Researcher: The target is filamentous hemagglutinin from Xanthomonas vasicola, possibly just one domain of it, and the binder is an antibody Fv.

Target sequence: MDNGGALLAGANFDAHVLGTLTNTGSIAGRQLVSLDAGRIEHLGGRISGNQVALTSASDIDIQGRACER

Starting design: VH: QVQLQQWGAGLLKPSETLSLTCGVYGESISLQAWSWVRQPPGKRLEWIGEIYPNGQTYYHPSLKSRVTISLDMSKNQFSLNLTSVTAADTAVYFCARLNVDYLFALDPWGQGTLVTVSS VL: DIQMTQSPSFVSASVGDRVTITCRASQGIDSGLAWYQQKPGKAPKLVIYAASNLQSGVPSRFSGSGSGTEFTLTISSLQPEDFATYYCQHSYDGVSFGQGTKLEIK

Structure prediction before any mutation:
Amino acid sequence: MDNGGALLAGANFDAHVLGTLTNTGSIAGRQLVSLDAGRIEHLGGRISGNQVALTSASDIDIQGRACER
Amino acid sequence: QVQLQQWGAGLLKPSETLSLTCGVYGESISLQAWSWVRQPPGKRLEWIGEIYPNGQTYYHPSLKSRVTISLDMSKNQFSLNLTSVTAADTAVYFCARLNVDYLFALDPWGQGTLVTVSS
Amino acid sequence: DIQMTQSPSFVSASVGDRVTITCRASQGIDSGLAWYQQKPGKAPKLVIYAASNLQSGVPSRFSGSGSGTEFTLTISSLQPEDFATYYCQHSYDGVSFGQGTKLEIK
Repeated sequence: MDNGGALLAGANFDAHVLGTLTNTGSIAGRQLVSLDAGRIEHLGGRISGNQVALTSASDIDIQGRACER
Repeated sequence: QVQLQQWGAGLLKPSETLSLTCGVYGESISLQAWSWVRQPPGKRLEWIGEIYPNGQTYYHPSLKSRVTISLDMSKNQFSLNLTSVTAADTAVYFCARLNVDYLFALDPWGQGTLVTVSS
Repeated sequence: DIQMTQSPSFVSASVGDRVTITCRASQGIDSGLAWYQQKPGKAPKLVIYAASNLQSGVPSRFSGSGSGTEFTLTISSLQPEDFATYYCQHSYDGVSFGQGTKLEIK
């Protein structure tokens, strides 16, 4: 799953990806942003929520901004 | 720098449809969420509703049966329709960006449009 | 439905005063709170986002604090341009605004 744009939710954002989730854009929700993937590649994008939970079966590679409030 | 400019008719008769458009300049409308807010004379700000790039909408429960917010990706605009207006709908109407990077704070705002519903 | 209650509804203060405005949410909203300044005939202007973050271009005399259900906006040394109406807004579940706090010159 590749996101170079905006994946936005009005409350909770919840993604379950069997393979790699690659984010170069924005992922946002008002309450909980929960990303569960085999691998997470957050590369120069943003993840924004009141709570942010990242879960990976292997590696989480972060070269961008992840924001939790 | 993102700017919002709004337009539409400001004087309506009861039962007409309020129709306002907001143009977004300096950013693609696909990158954020977008909202309409109104302020009756001398009263607090009242959220009307919002729209997301995927077309999903959320509306204030008291207005849900009469309100439609729409996106036009090709024009980089979003709009408000409020049907069957009455004097209670007289207000200044604002468009605003729900800034997802600021935990959905409203910034920037349009200049506002006074909508008067006459008798 | 999350209700926002501001206190006080009205403040009379002098230039140089420290002013604190409180906003209470009817249920927990974590840090999903913004503060706006509005002058007559103008659109609101964002002052604080996510409870405590100062918007670009807003003077450092403005600060926000709080989480959960209770939040404050503080102006450490009031200036003539700060006389306005202030609104809190939650964005946790839908959007709603407080009733406003009018800050007037004494």

Where does the antibody sit?

Modeller: On several strands and their adjoining loops. With each chain numbered sequentially, VH CDR-H3 lies across target L8, A28, G29, R46 and G49. VH E50 forms a salt bridge with target R30, and the VL loops meet R30, Q31 and N50. All structures and binding changes here are computed, not measured.

Researcher: What do VH V100I and VL G94D do in the first trial?

Modeller: Predicted affinity is essentially unchanged, so the start remains the working design. Isoleucine rests against target L8 and A28, as valine does, and VL position 94 only grazes R30 either way. Nearby, VL D93 gains a backbone hydrogen bond to R30, while VL Y92 loses its packing against N50.

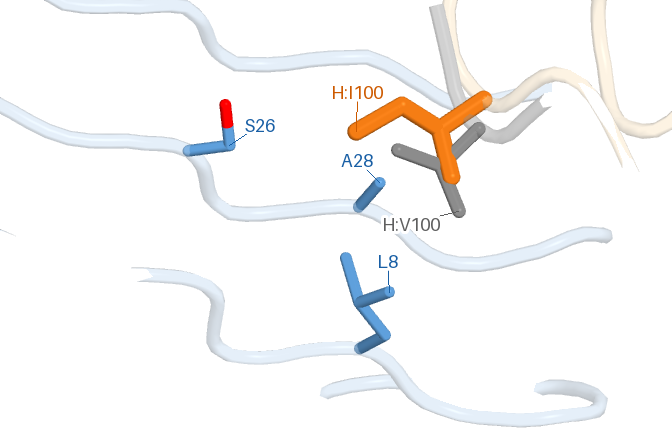
VH V100I beside target L8, S26 and A28, with the old side chain gray, the new one orange and target residues blue. Throughout, dashed lines are the polar contacts of just the one model drawn; the discussion ignores those that don't recur across predictions.

Researcher: And VH L31Y with VL S91K?

Modeller: Predicted affinity decreases, and both are dropped. Originally VH L31 brushes target A6 and L8, and the VL S91 backbone hydrogen-bonds to R30. Lysine might be repelled by that arginine, but the variant's placement is too uncertain to tell.

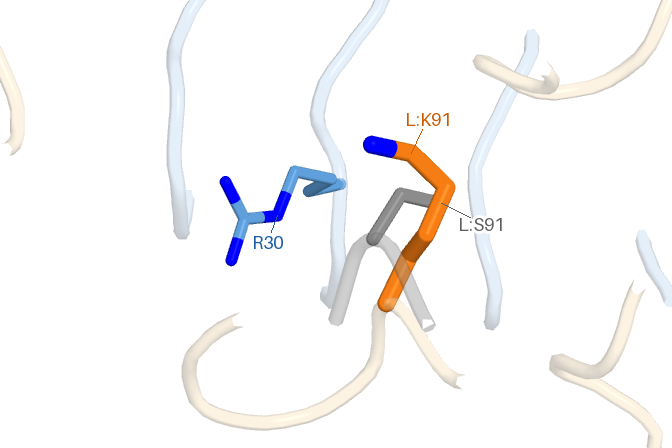
VL S91K near target R30.

Researcher: Next come VH Y52L and VH F104Y.

Modeller: Predicted affinity increases, and both enter the working design. In CDR-H2, leucine nestles against target A9, whereas tyrosine meets L8. In CDR-H3, Y104 keeps a ring against G29 and R30, loses packing with A28, and adds a hydrogen bond to the A9 backbone. Its hydroxyl is a plausible contributor, though neither edit is isolated.

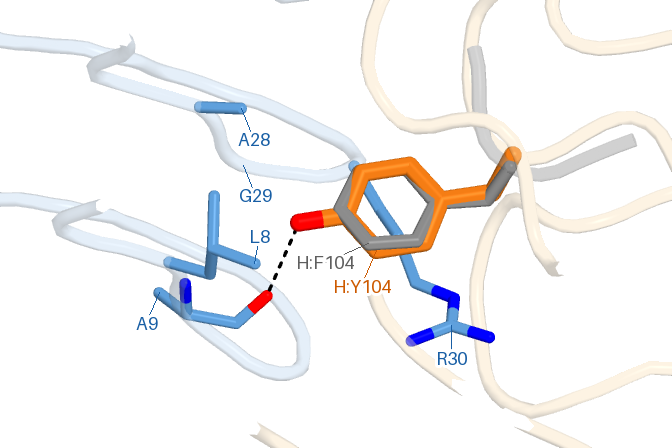
VH F104Y among target L8, A9, A28, G29 and R30.

Researcher: What about VH L31Y with VL S91P?

Modeller: Predicted affinity decreases sharply, with no dependable binding arrangement, so neither stays. Proline could distort the CDR-L3 backbone that bonds to target R30. However, both trials containing VH L31Y lose ground, so a bulky ring near target A6 is also suspect.

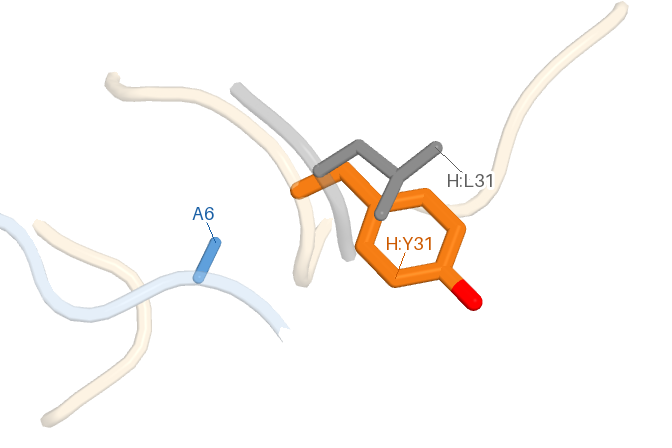
VH L31Y near target A6.

Researcher: How do VH D101E and VH L103F fare together?

Modeller: The pair decreases predicted affinity and is set aside. In the working design, VH D101 lies against target R46, and VH L103 against G49 and N50. Both replacements are larger, but the variant cannot be placed reliably, so contacts offer no explanation.

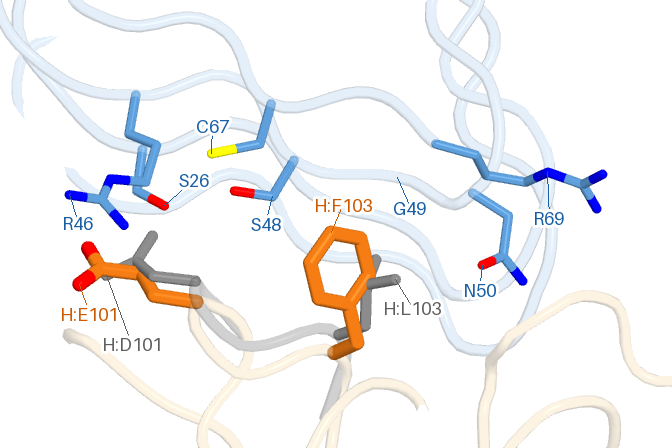
VH L103F and D101E with target R46, G49, N50 and R69.

Researcher: Suppose CDR-L3 takes VL S91Q and VL Y92W.

Modeller: Predicted affinity increases, and both carry forward. Tryptophan preserves tyrosine's backbone hydrogen bond to target Q31 and its packing against Q31 and N50, perhaps covering them better with its broader ring. VH Y104 also settles against A28. The gain comes despite VL positions 91 and 31 losing their backbone bonds to R30 and N50, respectively.

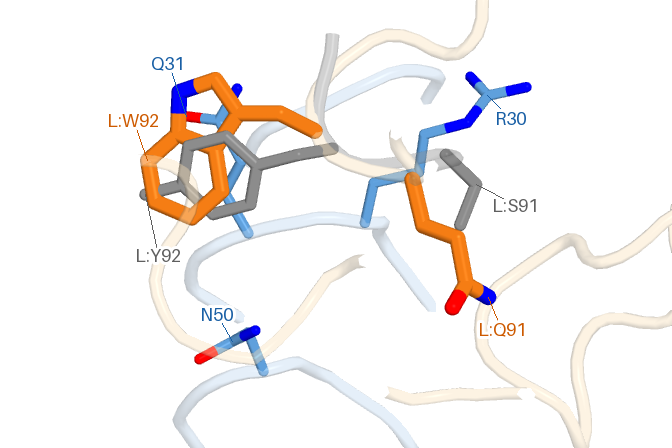
VL Y92W and S91Q beside target R30, Q31 and N50.

Researcher: What follows from VH Y104K and VL W92L?

Modeller: A large decrease in predicted affinity, so the working design stands. The edits remove the tyrosine that hydrogen-bonds to the target's A9 and A28 backbone and the tryptophan covering Q31 and N50. Losing those rings, or putting lysine near R30, could be responsible, but the new contacts are uncertain.

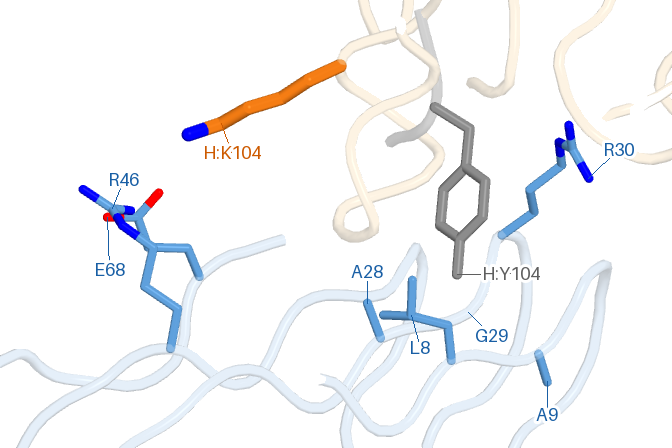
VH Y104K, laid onto the earlier design's pose, near target A9, A28, G29 and R30.

Researcher: And VH L103F alone?

Modeller: This edit increases predicted affinity and joins the working design. Leucine touches target G49 and N50, while phenylalanine reaches S48, C67, E68 and R69, and VL D30 gains a hydrogen bond to N50. The flat ring probably covers this patch more fully. Its earlier trial included VH D101E and preceded the CDR-L3 edits, so context seems to matter.

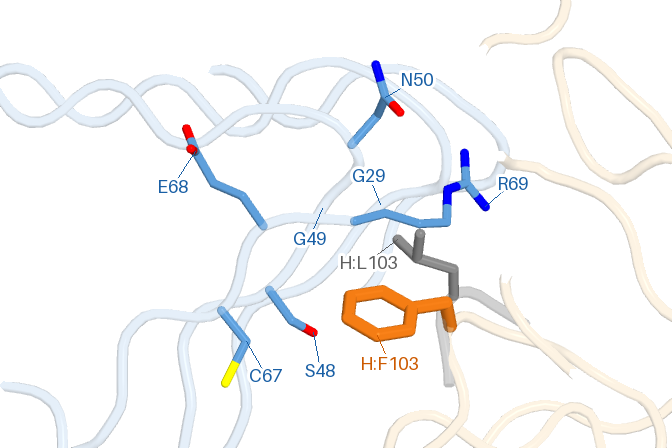
VH L103F among target S48, G49, N50, C67, E68 and R69.

Researcher: Then VH F103V with VL G32M?

Modeller: Predicted affinity decreases steeply, and both are discarded. Valine reaches only target G49, giving up the ring's patch. Where VL glycine skims R69, methionine presses against N50, and VL W92 loses that contact. VH Y104 gains packing with A9, but the likely costs are lost coverage and crowding around N50.

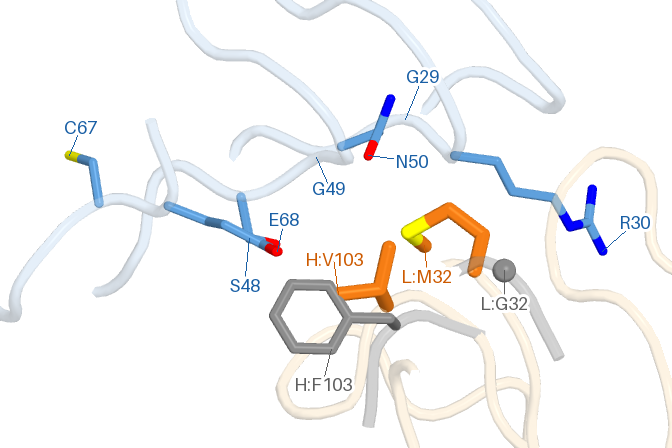
VH F103V and VL G32M near target S48, G49, N50, C67 and E68.

Researcher: What happens with VL G32D and VL G94E?

Modeller: There is a large decrease in predicted affinity, and neither is kept. These glycines sit at the fringes of target R69 and R30, respectively, so acids might seem complementary. Yet no trustworthy complex emerges. The loops may need glycine's flexibility or small size, particularly at VL 32, since an earlier trial tolerates aspartate at VL 94.

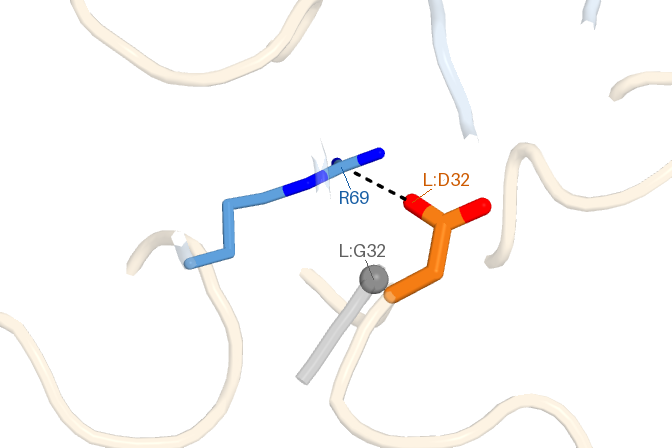
VL G32D near target R69.

Researcher: How about VH V100W by itself?

Modeller: Predicted affinity decreases greatly, so valine stays. It makes a compact hydrophobic contact with target L8. The tryptophan variant has no reliable placement, but since isoleucine is tolerated here, the much larger ring probably exceeds the available room.

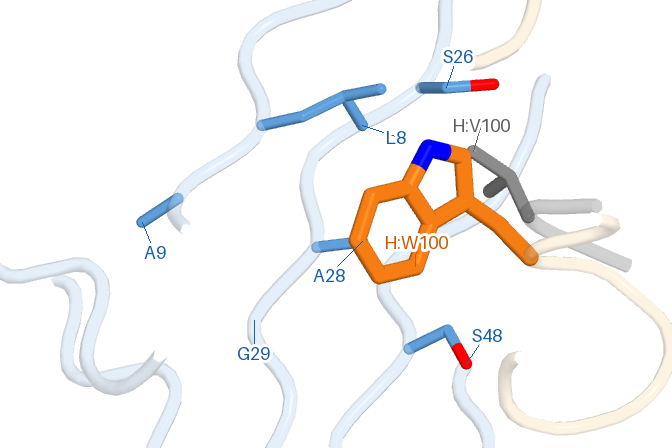
VH V100W among target L8, A9, S26, A28, G29 and S48.

Researcher: The next trial pairs VH L31I with VH Y104R.

Modeller: Predicted affinity decreases markedly, leaving the working design as it is. VH L31 only brushes target G5 and A6, whereas Y104 has its ring against A28, G29 and R30 and bonds to the target backbone. The new geometry is uncertain and neither edit is isolated, but the lysine trial also suggests that positive charge suits VH 104 poorly.

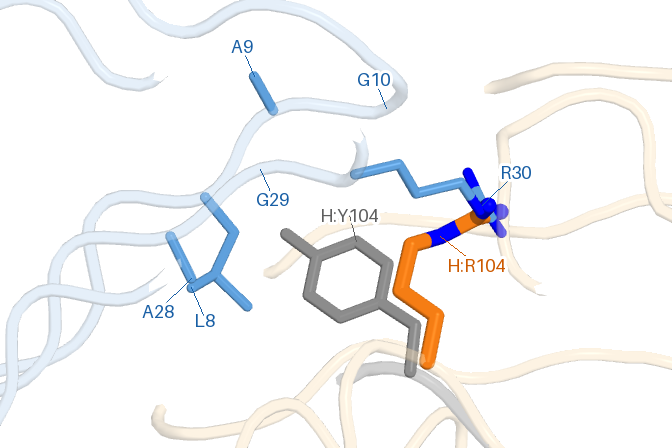
VH Y104R, laid onto the earlier design's pose, near target A9, A28, G29 and R30.

Researcher: What of VH S30G and VH Y58F?

Modeller: Predicted affinity holds about level, and neither is adopted. VH position 30 remains at the edge of target A6, and either ring at VH 58 lies against G10. The two hydroxyls appear to contribute little.

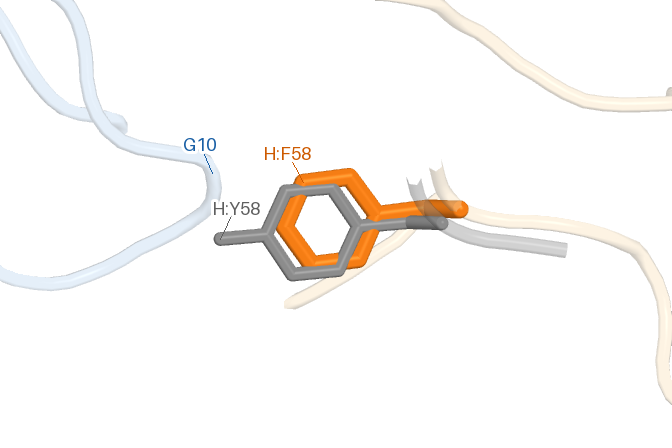
VH Y58F beside target G10.

Researcher: And VH D101E with VL G94S?

Modeller: Together they increase predicted affinity, and both go into the working design. Aspartate already forms a salt bridge with target R46. Glutamate, one methylene longer, keeps it and also packs against that arginine. VL serine, like glycine, only grazes R30. The contacts point to glutamate, though it is not isolated, and its earlier decrease alongside VH L103F comes on a different VL background.

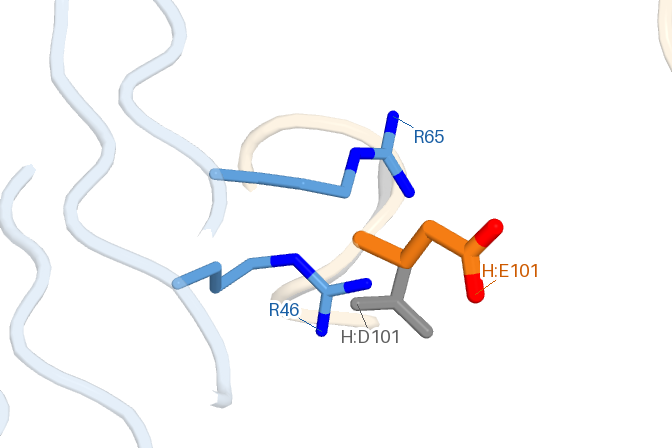
VH D101E near target R46 and R65.

Researcher: What do VH L52Y and VH V100T give?

Modeller: Predicted affinity decreases substantially, so both are left behind. Leucine touches target A9, while the restored tyrosine spans L8, A9 and G10 and hydrogen-bonds to R30. VL S31 gains a bond to the R69 backbone, and threonine still meets L8. These richer contacts do not explain the loss, though a polar hydroxyl beside hydrophobic L8 may be costly.

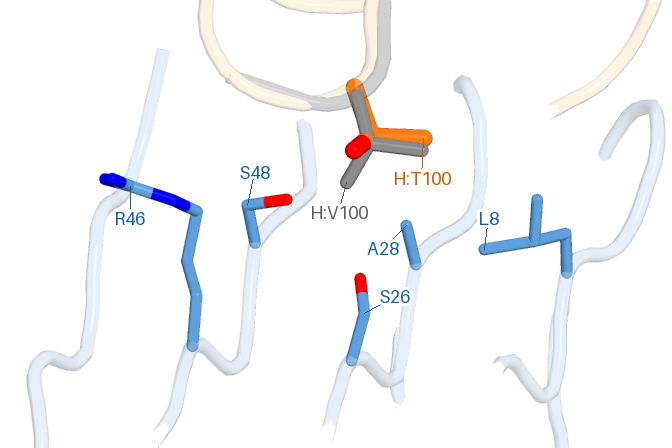
VH V100T among target L8, S26, A28, R46 and S48.

Researcher: And VH V100T paired with VH L98Y?

Modeller: Again predicted affinity decreases, and the working design is retained. VH position 98 is marginal to target R30 with either side chain. Threonine touches A28 as well as L8, while VH Y58 loses contact with G10. Both threonine trials fit a preference for a nonpolar residue at VH 100, although each includes another edit.

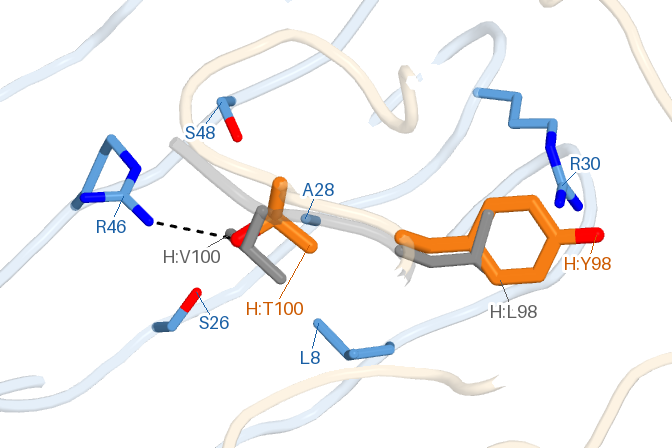
VH V100T and L98Y near target L8, A28 and R30.

Researcher: Which design is best overall?

Modeller: The one carrying VH Y52L, D101E, L103F and F104Y with VL S91Q, Y92W and G94S. Its predicted affinity is far higher than the start's, and its interface is modelled with confidence.

Final design: VH: QVQLQQWGAGLLKPSETLSLTCGVYGESISLQAWSWVRQPPGKRLEWIGEILPNGQTYYHPSLKSRVTISLDMSKNQFSLNLTSVTAADTAVYFCARLNVEYFYALDPWGQGTLVTVSS VL: DIQMTQSPSFVSASVGDRVTITCRASQGIDSGLAWYQQKPGKAPKLVIYAASNLQSGVPSRFSGSGSGTEFTLTISSLQPEDFATYYCQHQWDSVSFGQGTKLEIK

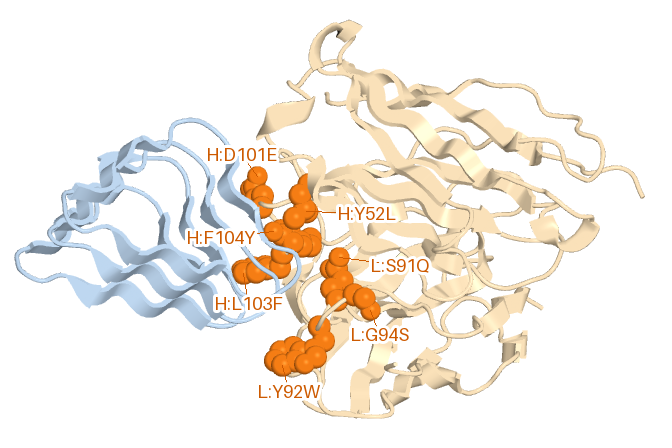
The whole final complex, with the target pale blue, the binder pale orange and side chains that differ from the start as orange spheres.

Researcher: So what does this target want from a binder?

Modeller: The predictions favor aromatic rings at three positions: VH F103 over target G49 and C67 through R69, VH Y104 along A28 through R30 with hydrogen bonds to the target backbone, and VL W92 against Q31 and N50. Only the phenylalanine's benefit is isolated.

They also favor acids facing two target arginines, VH E101 at R46 and VH E50 at R30, although E50 is never varied. Target L8 and A9 suit modest nonpolar side chains, VH V100 and L52, and VL D30 supplies a hydrogen bond to N50.

The clearest thing to avoid is a bulky ring at VH 100. On evidence from paired edits, the predictions also disfavor threonine there, positive charge at VH 104, a small residue at VH 103, tyrosine at VH 31, lysine or proline at VL 91, and methionine or aspartate in place of VL G32.